Biochemist: Which surface does the binder cover on this hemerythrin domain-containing protein from Mycolicibacterium?

The target sequence is MPLLRDYIAEHERAVDHGREAVRALDRGELDAARQLVAAMFEELRSHWQGEENGLFAVMHDDDLYAEHIDPLVAEHRELAAFLEVVDLSDPDDQKRLRAEIEELYMHIAKEEDGLFPAALTALDGADWDAAMAGWQAAHPGREMIR

The starting binder, a 67-residue minibinder, is SDEAGKRAIELLQAFVRLLQRIGSMNKELAEWHYNLAKMILERAKLTDEQRSEYSIILDNLAKKMAQ

Computed backbone of the complex, before any changes:
Amino acid sequence: MPLLRDYIAEHERAVDHGREAVRALDRGELDAARQLVAAMFEELRSHWQGEENGLFAVMHDDDLYAEHIDPLVAEHRELAAFLEVVDLSDPDDQKRLRAEIEELYMHIAKEEDGLFPAALTALDGADWDAAMAGWQAAHPGREMIR
Amino acid sequence: SDEAGKRAIELLQAFVRLLQRIGSMNKELAEWHYNLAKMILERAKLTDEQRSEYSIILDNLAKKMAQ
């Protein structure tokens, strides 16, 4: 499914930036880590908008899927709130960043191994069209992966 | 339909394999996927035999995760 491939590619880029940020912290390279965290956050902002207004919005009409989606959106909000104010010169923020990236990996697994496969069994063509439109609104001018 | 039932079974099989891989190594992740698998089992258009078979499989996985 094209839309799901775009979400997965977005996950991969965000995770790649996050891992590189942790490696930069391990080397004591705070400016590099700051730049990588900023890049990760910029990727995640549009990605979350594409999910929340796309696939998540379409699936949320079913109460049972809503019960699984709401915690995922809460995880988006928690990470966003931290990344908005993170100060990597603070050792506590460095420690929290490492924990949040581990949480991000688990968050992605819930989506890629759970929710996305469930969507393939639950949604029809009109549902996919609506989800794709929500993704496109979050990524103006960008083409979906074929 | 028959096609929708096939996709639901394939999805349940994938969740069973996933839960076996996760095992007790990550309880939060296992519980999230288990609860989703149970929801799919309840909502999917499966035969009574299919639903019973996967209910037993998921119950056994839940017992192992609770150790």

Structural biologist: A mostly helical patch, including target residues L64, Y65, H68 and L72 and the stretch from M106 to T121. The binder meets it with its first two helices. Every structure and outcome here is computed, with binding judged from scored models rather than measured.

Biochemist: Taking the starting binder as the baseline, what do L36→R and I40→V do in its second helix?

Structural biologist: The variant ranks far lower, with no reliable pose. L36 lay against the target's Y65, H68 and G114, while I40 only grazed Y65 and A118. Burying arginine's charge there is probably costly, but the two replacements cannot be separated.

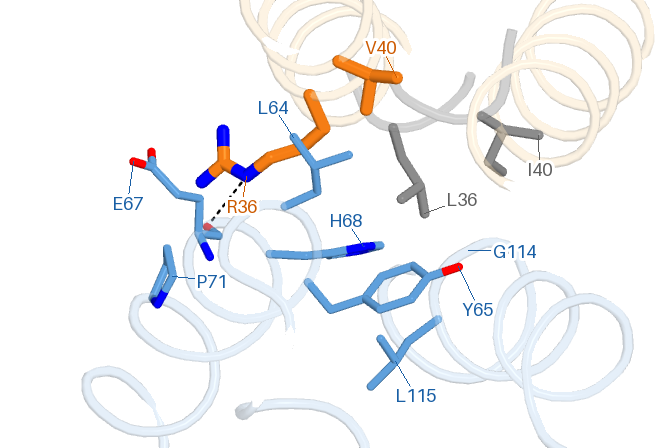
L36→R and I40→V near target Y65, H68 and G114, with old side chains gray, new ones orange and target residues blue. These views use one predicted model apiece and draw its polar contacts as dashes; the text follows the consensus of the predictions, so the two can differ.

Biochemist: What about L18→R, in the first helix?

Structural biologist: It is expected to be a much weaker binder. L18 rested against target D113, and although arginine could in principle pair with that aspartate, no convincing complex emerges. Leucine's nonpolar packing may matter more than a nearby opposite charge.

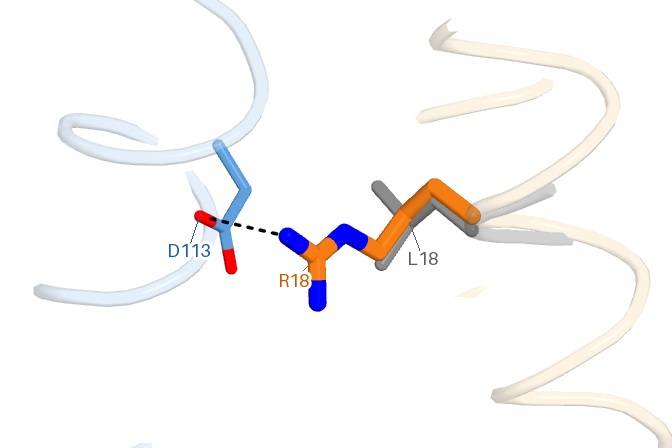
L18→R beside target D113.

Biochemist: And A8→D with L11→F, in the same helix?

Structural biologist: Together they are predicted to destabilize the complex greatly, leaving the binder's placement uncertain. A8 just brushed target T121, and L11 fitted against P117, A118 and T121. Either the new charge or the larger ring could be responsible.

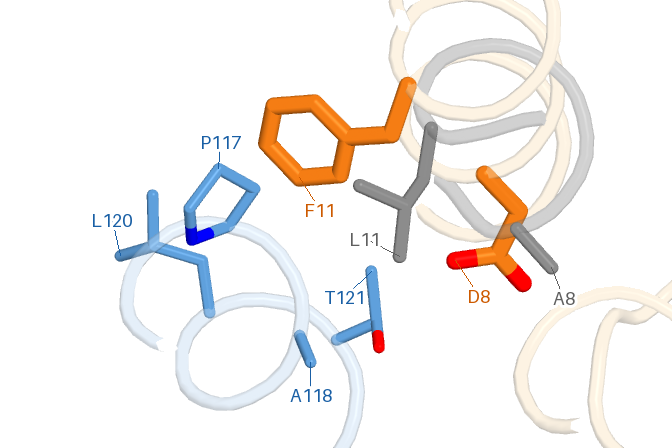
A8→D and L11→F near target P117, A118, L120 and T121.

Biochemist: Suppose the round combines L18→E and R43→E.

Structural biologist: The result is far inferior by the score and has no dependable pose. R43, in the second helix, formed a salt bridge with target D62 and leaned on L64. The replacements would put acids beside both D62 and D113, so repulsion is plausible at either site.

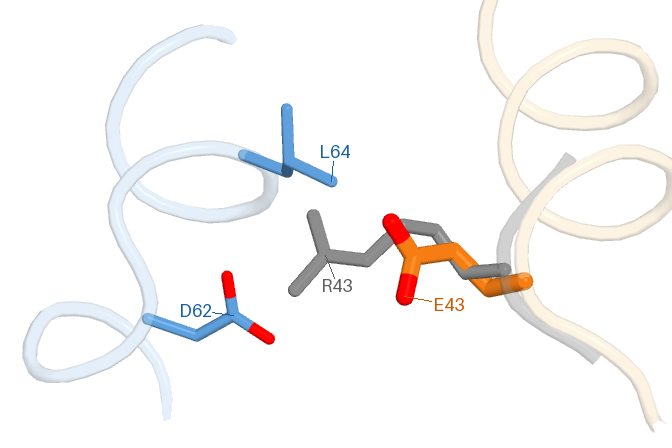
R43→E with target D62 and L64.

Biochemist: How do M25→K and W32→F fare?

Structural biologist: The modelled interaction gets stronger, and both enter the baseline. Loop position 25 has no lasting target contact before or after. In the second helix, F32 meets target H68, L72 and K110, as tryptophan did, while packing against K110 passes from binder L29 to E28. The smaller ring may fit more comfortably, though the credit belongs to the pair.

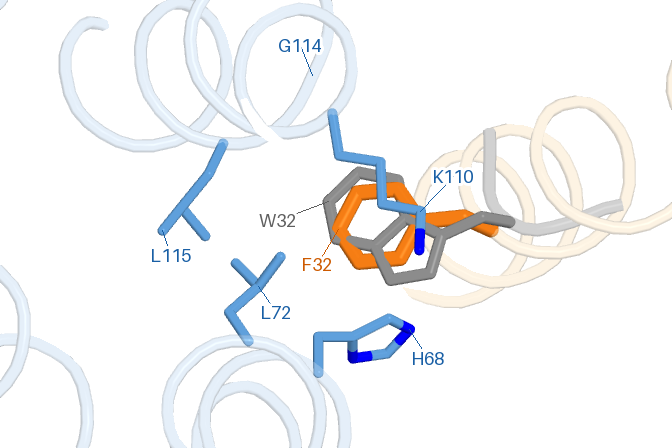
W32→F among target H68, L72, K110, G114 and L115.

Biochemist: What happens with F15→Y, in the first helix?

Structural biologist: This ranks higher and is carried forward. The ring still lies on target G114, where the absence of a side chain leaves the backbone accessible, and tyrosine adds a hydrogen bond to that backbone. The bond probably explains the gain, even though binder L36 loses contact with target Y65.

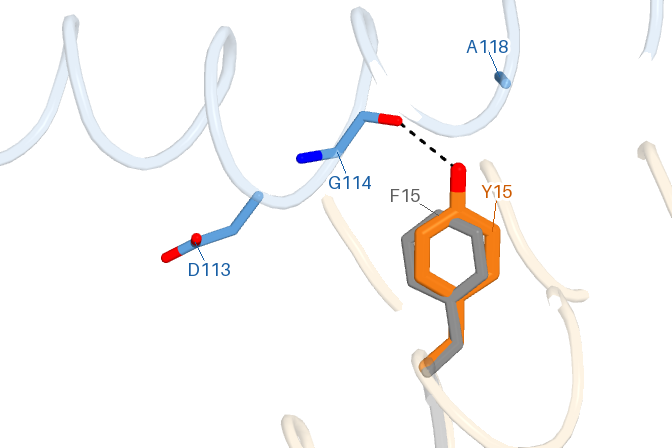
F15→Y near target D113, G114 and A118.

Biochemist: And I22→V, further along that helix?

Structural biologist: The variant is expected to be a weaker binder, so I22 stays. Neither side chain consistently reaches the target, and binder L29 even regains its contact with target K110. The contacts don't explain the drop.

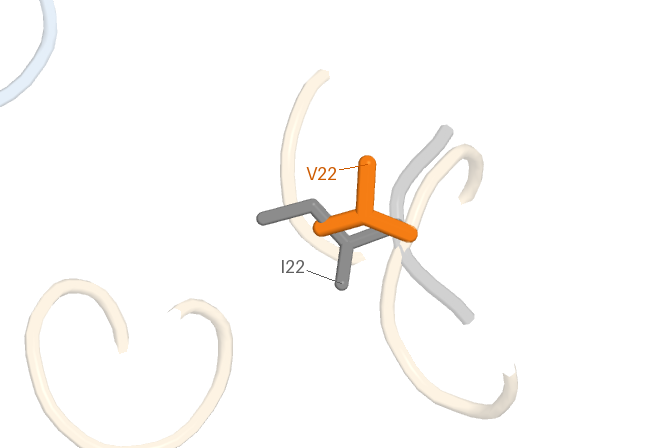
I22→V, with no target residue close enough to draw.

Biochemist: What comes of N26→F together with L36→F?

Structural biologist: The modelled interaction gets much weaker, and the binder finds no trustworthy position. N26, in the loop, only skimmed target M106, while L36 sat against H68 and G114. Both replacements add bulk, and this round cannot apportion the blame.

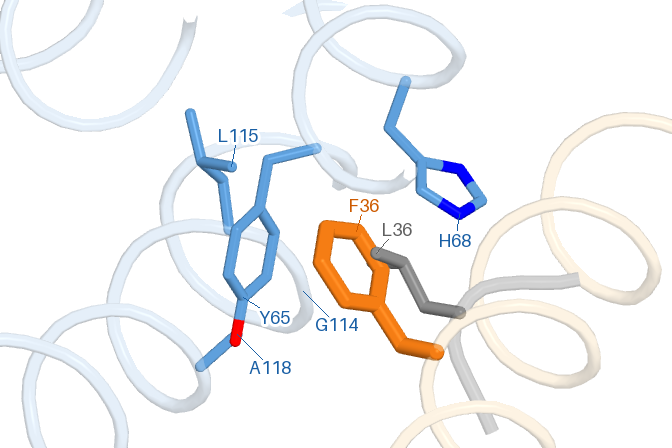
L36→F near target Y65, H68, G114, L115 and A118.

Biochemist: How about L19→I, in the first helix?

Structural biologist: It ranks about level with the baseline, which keeps L19. The two side chains are similar in size and hydrophobicity, and neither holds a contact with the target.

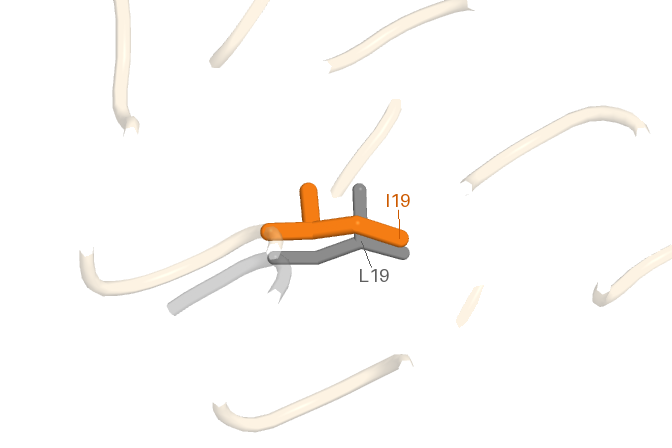
L19→I, with no target residue near enough to show.

Biochemist: What does L11→A do?

Structural biologist: It is inferior by the score. Leucine covered target P117, A118 and T121, whereas alanine only grazes P117 and T121. Binder Y15 and I40 pick up contacts with A118, and L36 with Y65, but E28 loses its packing on K110. The new contacts apparently cannot make up for the missing nonpolar surface.

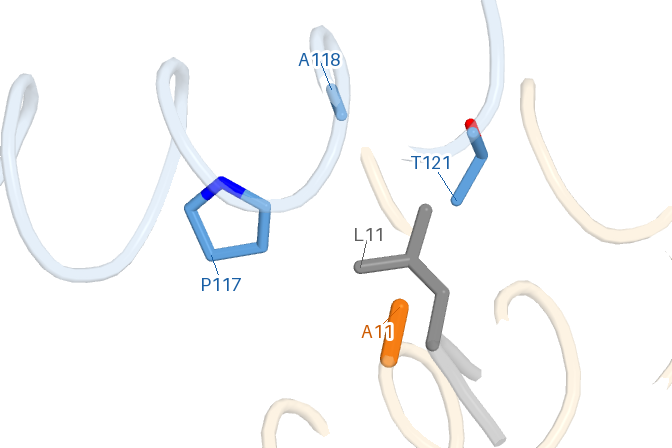
L11→A opposite target P117, A118 and T121.

Biochemist: And L11→Y with M39→L?

Structural biologist: That pair ranks far lower. Y11 keeps target P117 and T121 but trades A118 for L120, and L39, in the second helix, retains methionine's partners, L64 and Y65. Binder Y15 and L36 gain contacts, so the cause isn't obvious. Both variants with a ring at position 11 fare badly, suggesting a size limit, but each carries a second replacement.

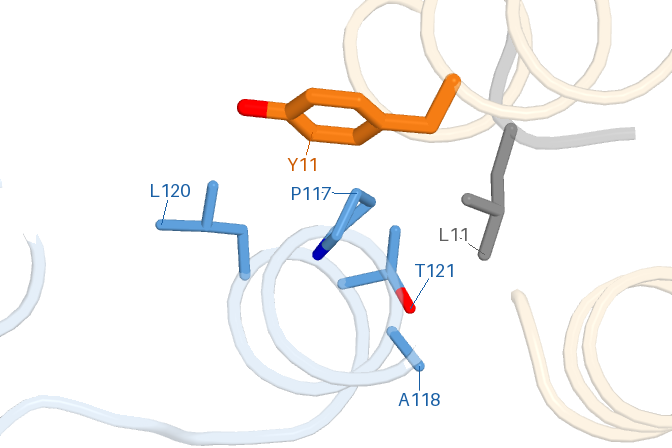
L11→Y against target P117, A118, L120 and T121.

Biochemist: What does L36→F do alone?

Structural biologist: It is predicted to destabilize the complex severely. Phenylalanine keeps target H68 and G114 and also reaches Y65, L115 and A118, but touching more need not mean fitting better. I infer that the rigid ring crowds a space suited to leucine, which could also account for the result when it accompanied N26→F.

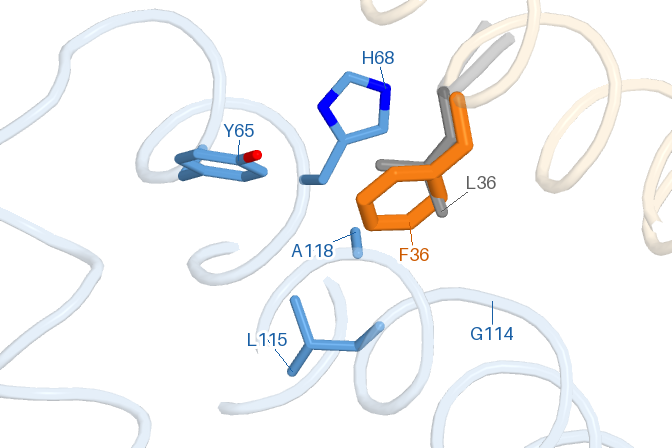
L36→F amid target Y65, H68, G114, L115 and A118.

Biochemist: How does the round with Y15→S and E28→W turn out?

Structural biologist: The variant is expected to be a far weaker binder, with no credible pose. Serine lacks the ring that lay on target G114 and is probably too short for tyrosine's hydrogen bond. E28, in the second helix, touched target M106 and formed a salt bridge with K110. Tryptophan removes its like-charge proximity to target E75 and E103, but forfeits that bridge. Either replacement could dominate.

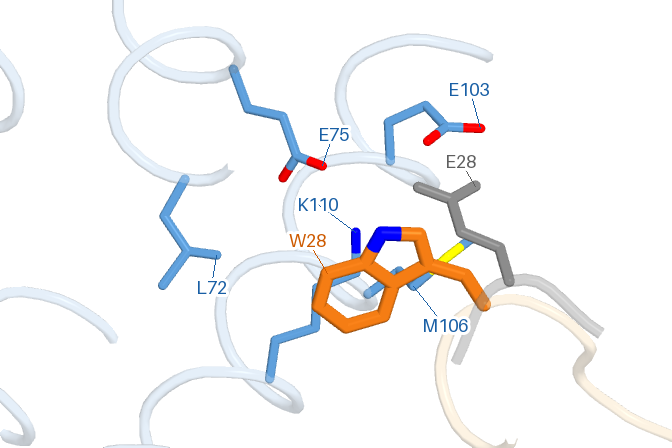
E28→W, laid onto the earlier design's pose, near target L72, E75, E103, M106 and K110.

Biochemist: What about N26→S and Y54→F?

Structural biologist: The pair is superior by the score and joins the baseline. S26 only brushes target M106, as asparagine did, and position 54, in the third helix, makes no regular target contact either way. An effect on the binder's own fold is possible, but the contacts offer no explanation.

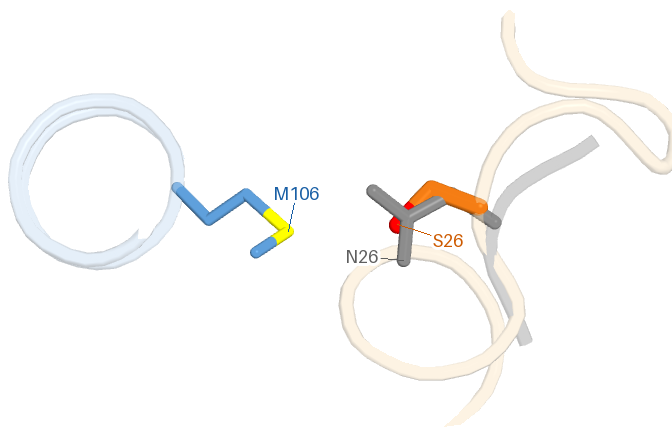
N26→S near target M106.

Biochemist: And F32→L?

Structural biologist: The modelled interaction gets far weaker, and no well-defined pose remains. F32 lay against target L72 and K110. Since tryptophan and phenylalanine both support a complex, this site seems to need a broad aromatic face, which leucine lacks.

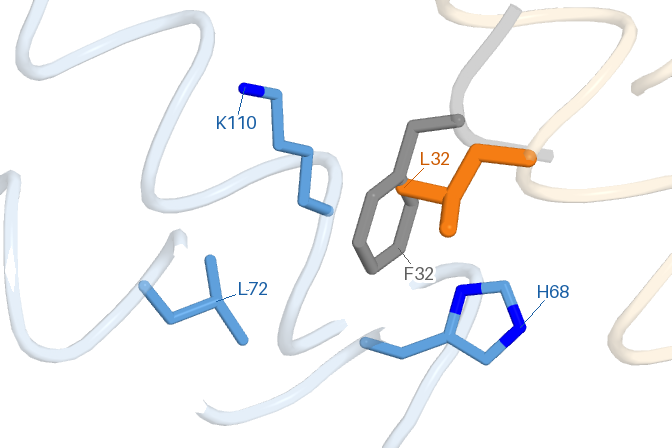
F32→L beside target H68, L72 and K110.

Biochemist: What do E31→T and M65→I do?

Structural biologist: The ranking is essentially unchanged, and neither is kept. These binder positions, in the second and third helices respectively, make no persistent target contact before or after, which fits the neutral result.

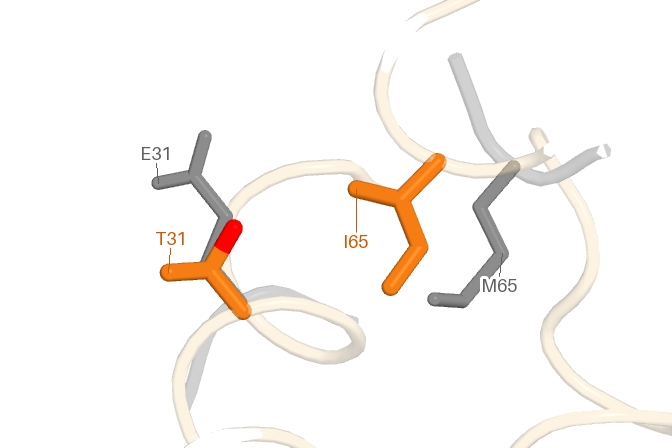
E31→T and M65→I, with no target residue close enough to appear.

Biochemist: Which design comes out best overall?

Structural biologist: The one carrying F15→Y, M25→K, N26→S, W32→F and Y54→F. It ranks far higher than the start, and its interface is predicted with confidence.

Its sequence is SDEAGKRAIELLQAYVRLLQRIGSKSKELAEFHYNLAKMILERAKLTDEQRSEFSIILDNLAKKMAQ

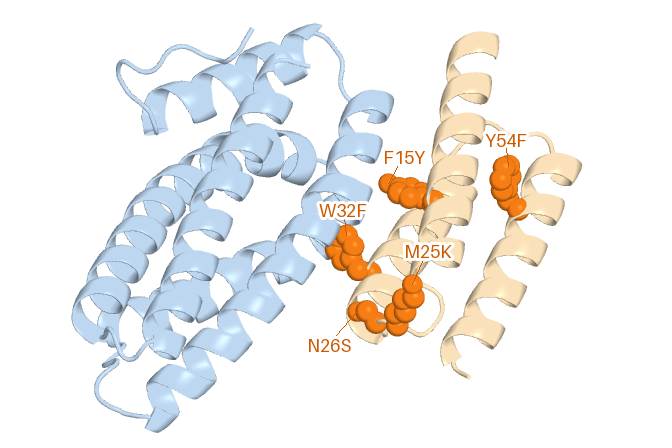
The whole final complex, with the target pale blue, the binder pale orange and side chains that differ from the start as orange spheres.

Biochemist: So what does this target want from a binder?

Structural biologist: The predictions favor closely fitted, mostly nonpolar side chains on two helices. On the binder's first helix, that means leucine at 11 against target P117, A118 and T121, tyrosine at 15 hydrogen bonding to the G114 backbone, and leucine at 18 against D113. On the second, it means an aromatic ring at 32 against L72 and K110, with phenylalanine in the best design, and leucine at 36 against H68 and G114.

Binder L29, H33 and M39 fill out the surface, while E28 and R43 form salt bridges with target K110 and D62, though none of these is varied alone.

The models argue against arginine at 18, alanine at 11, leucine at 32 and phenylalanine at 36, and against shortening I22 to valine even though it sits off the interface. Rings at 11, arginine at 36, acids at 18 and 43, and removing Y15 or E28 also look unfavorable, but that evidence comes only from paired replacements.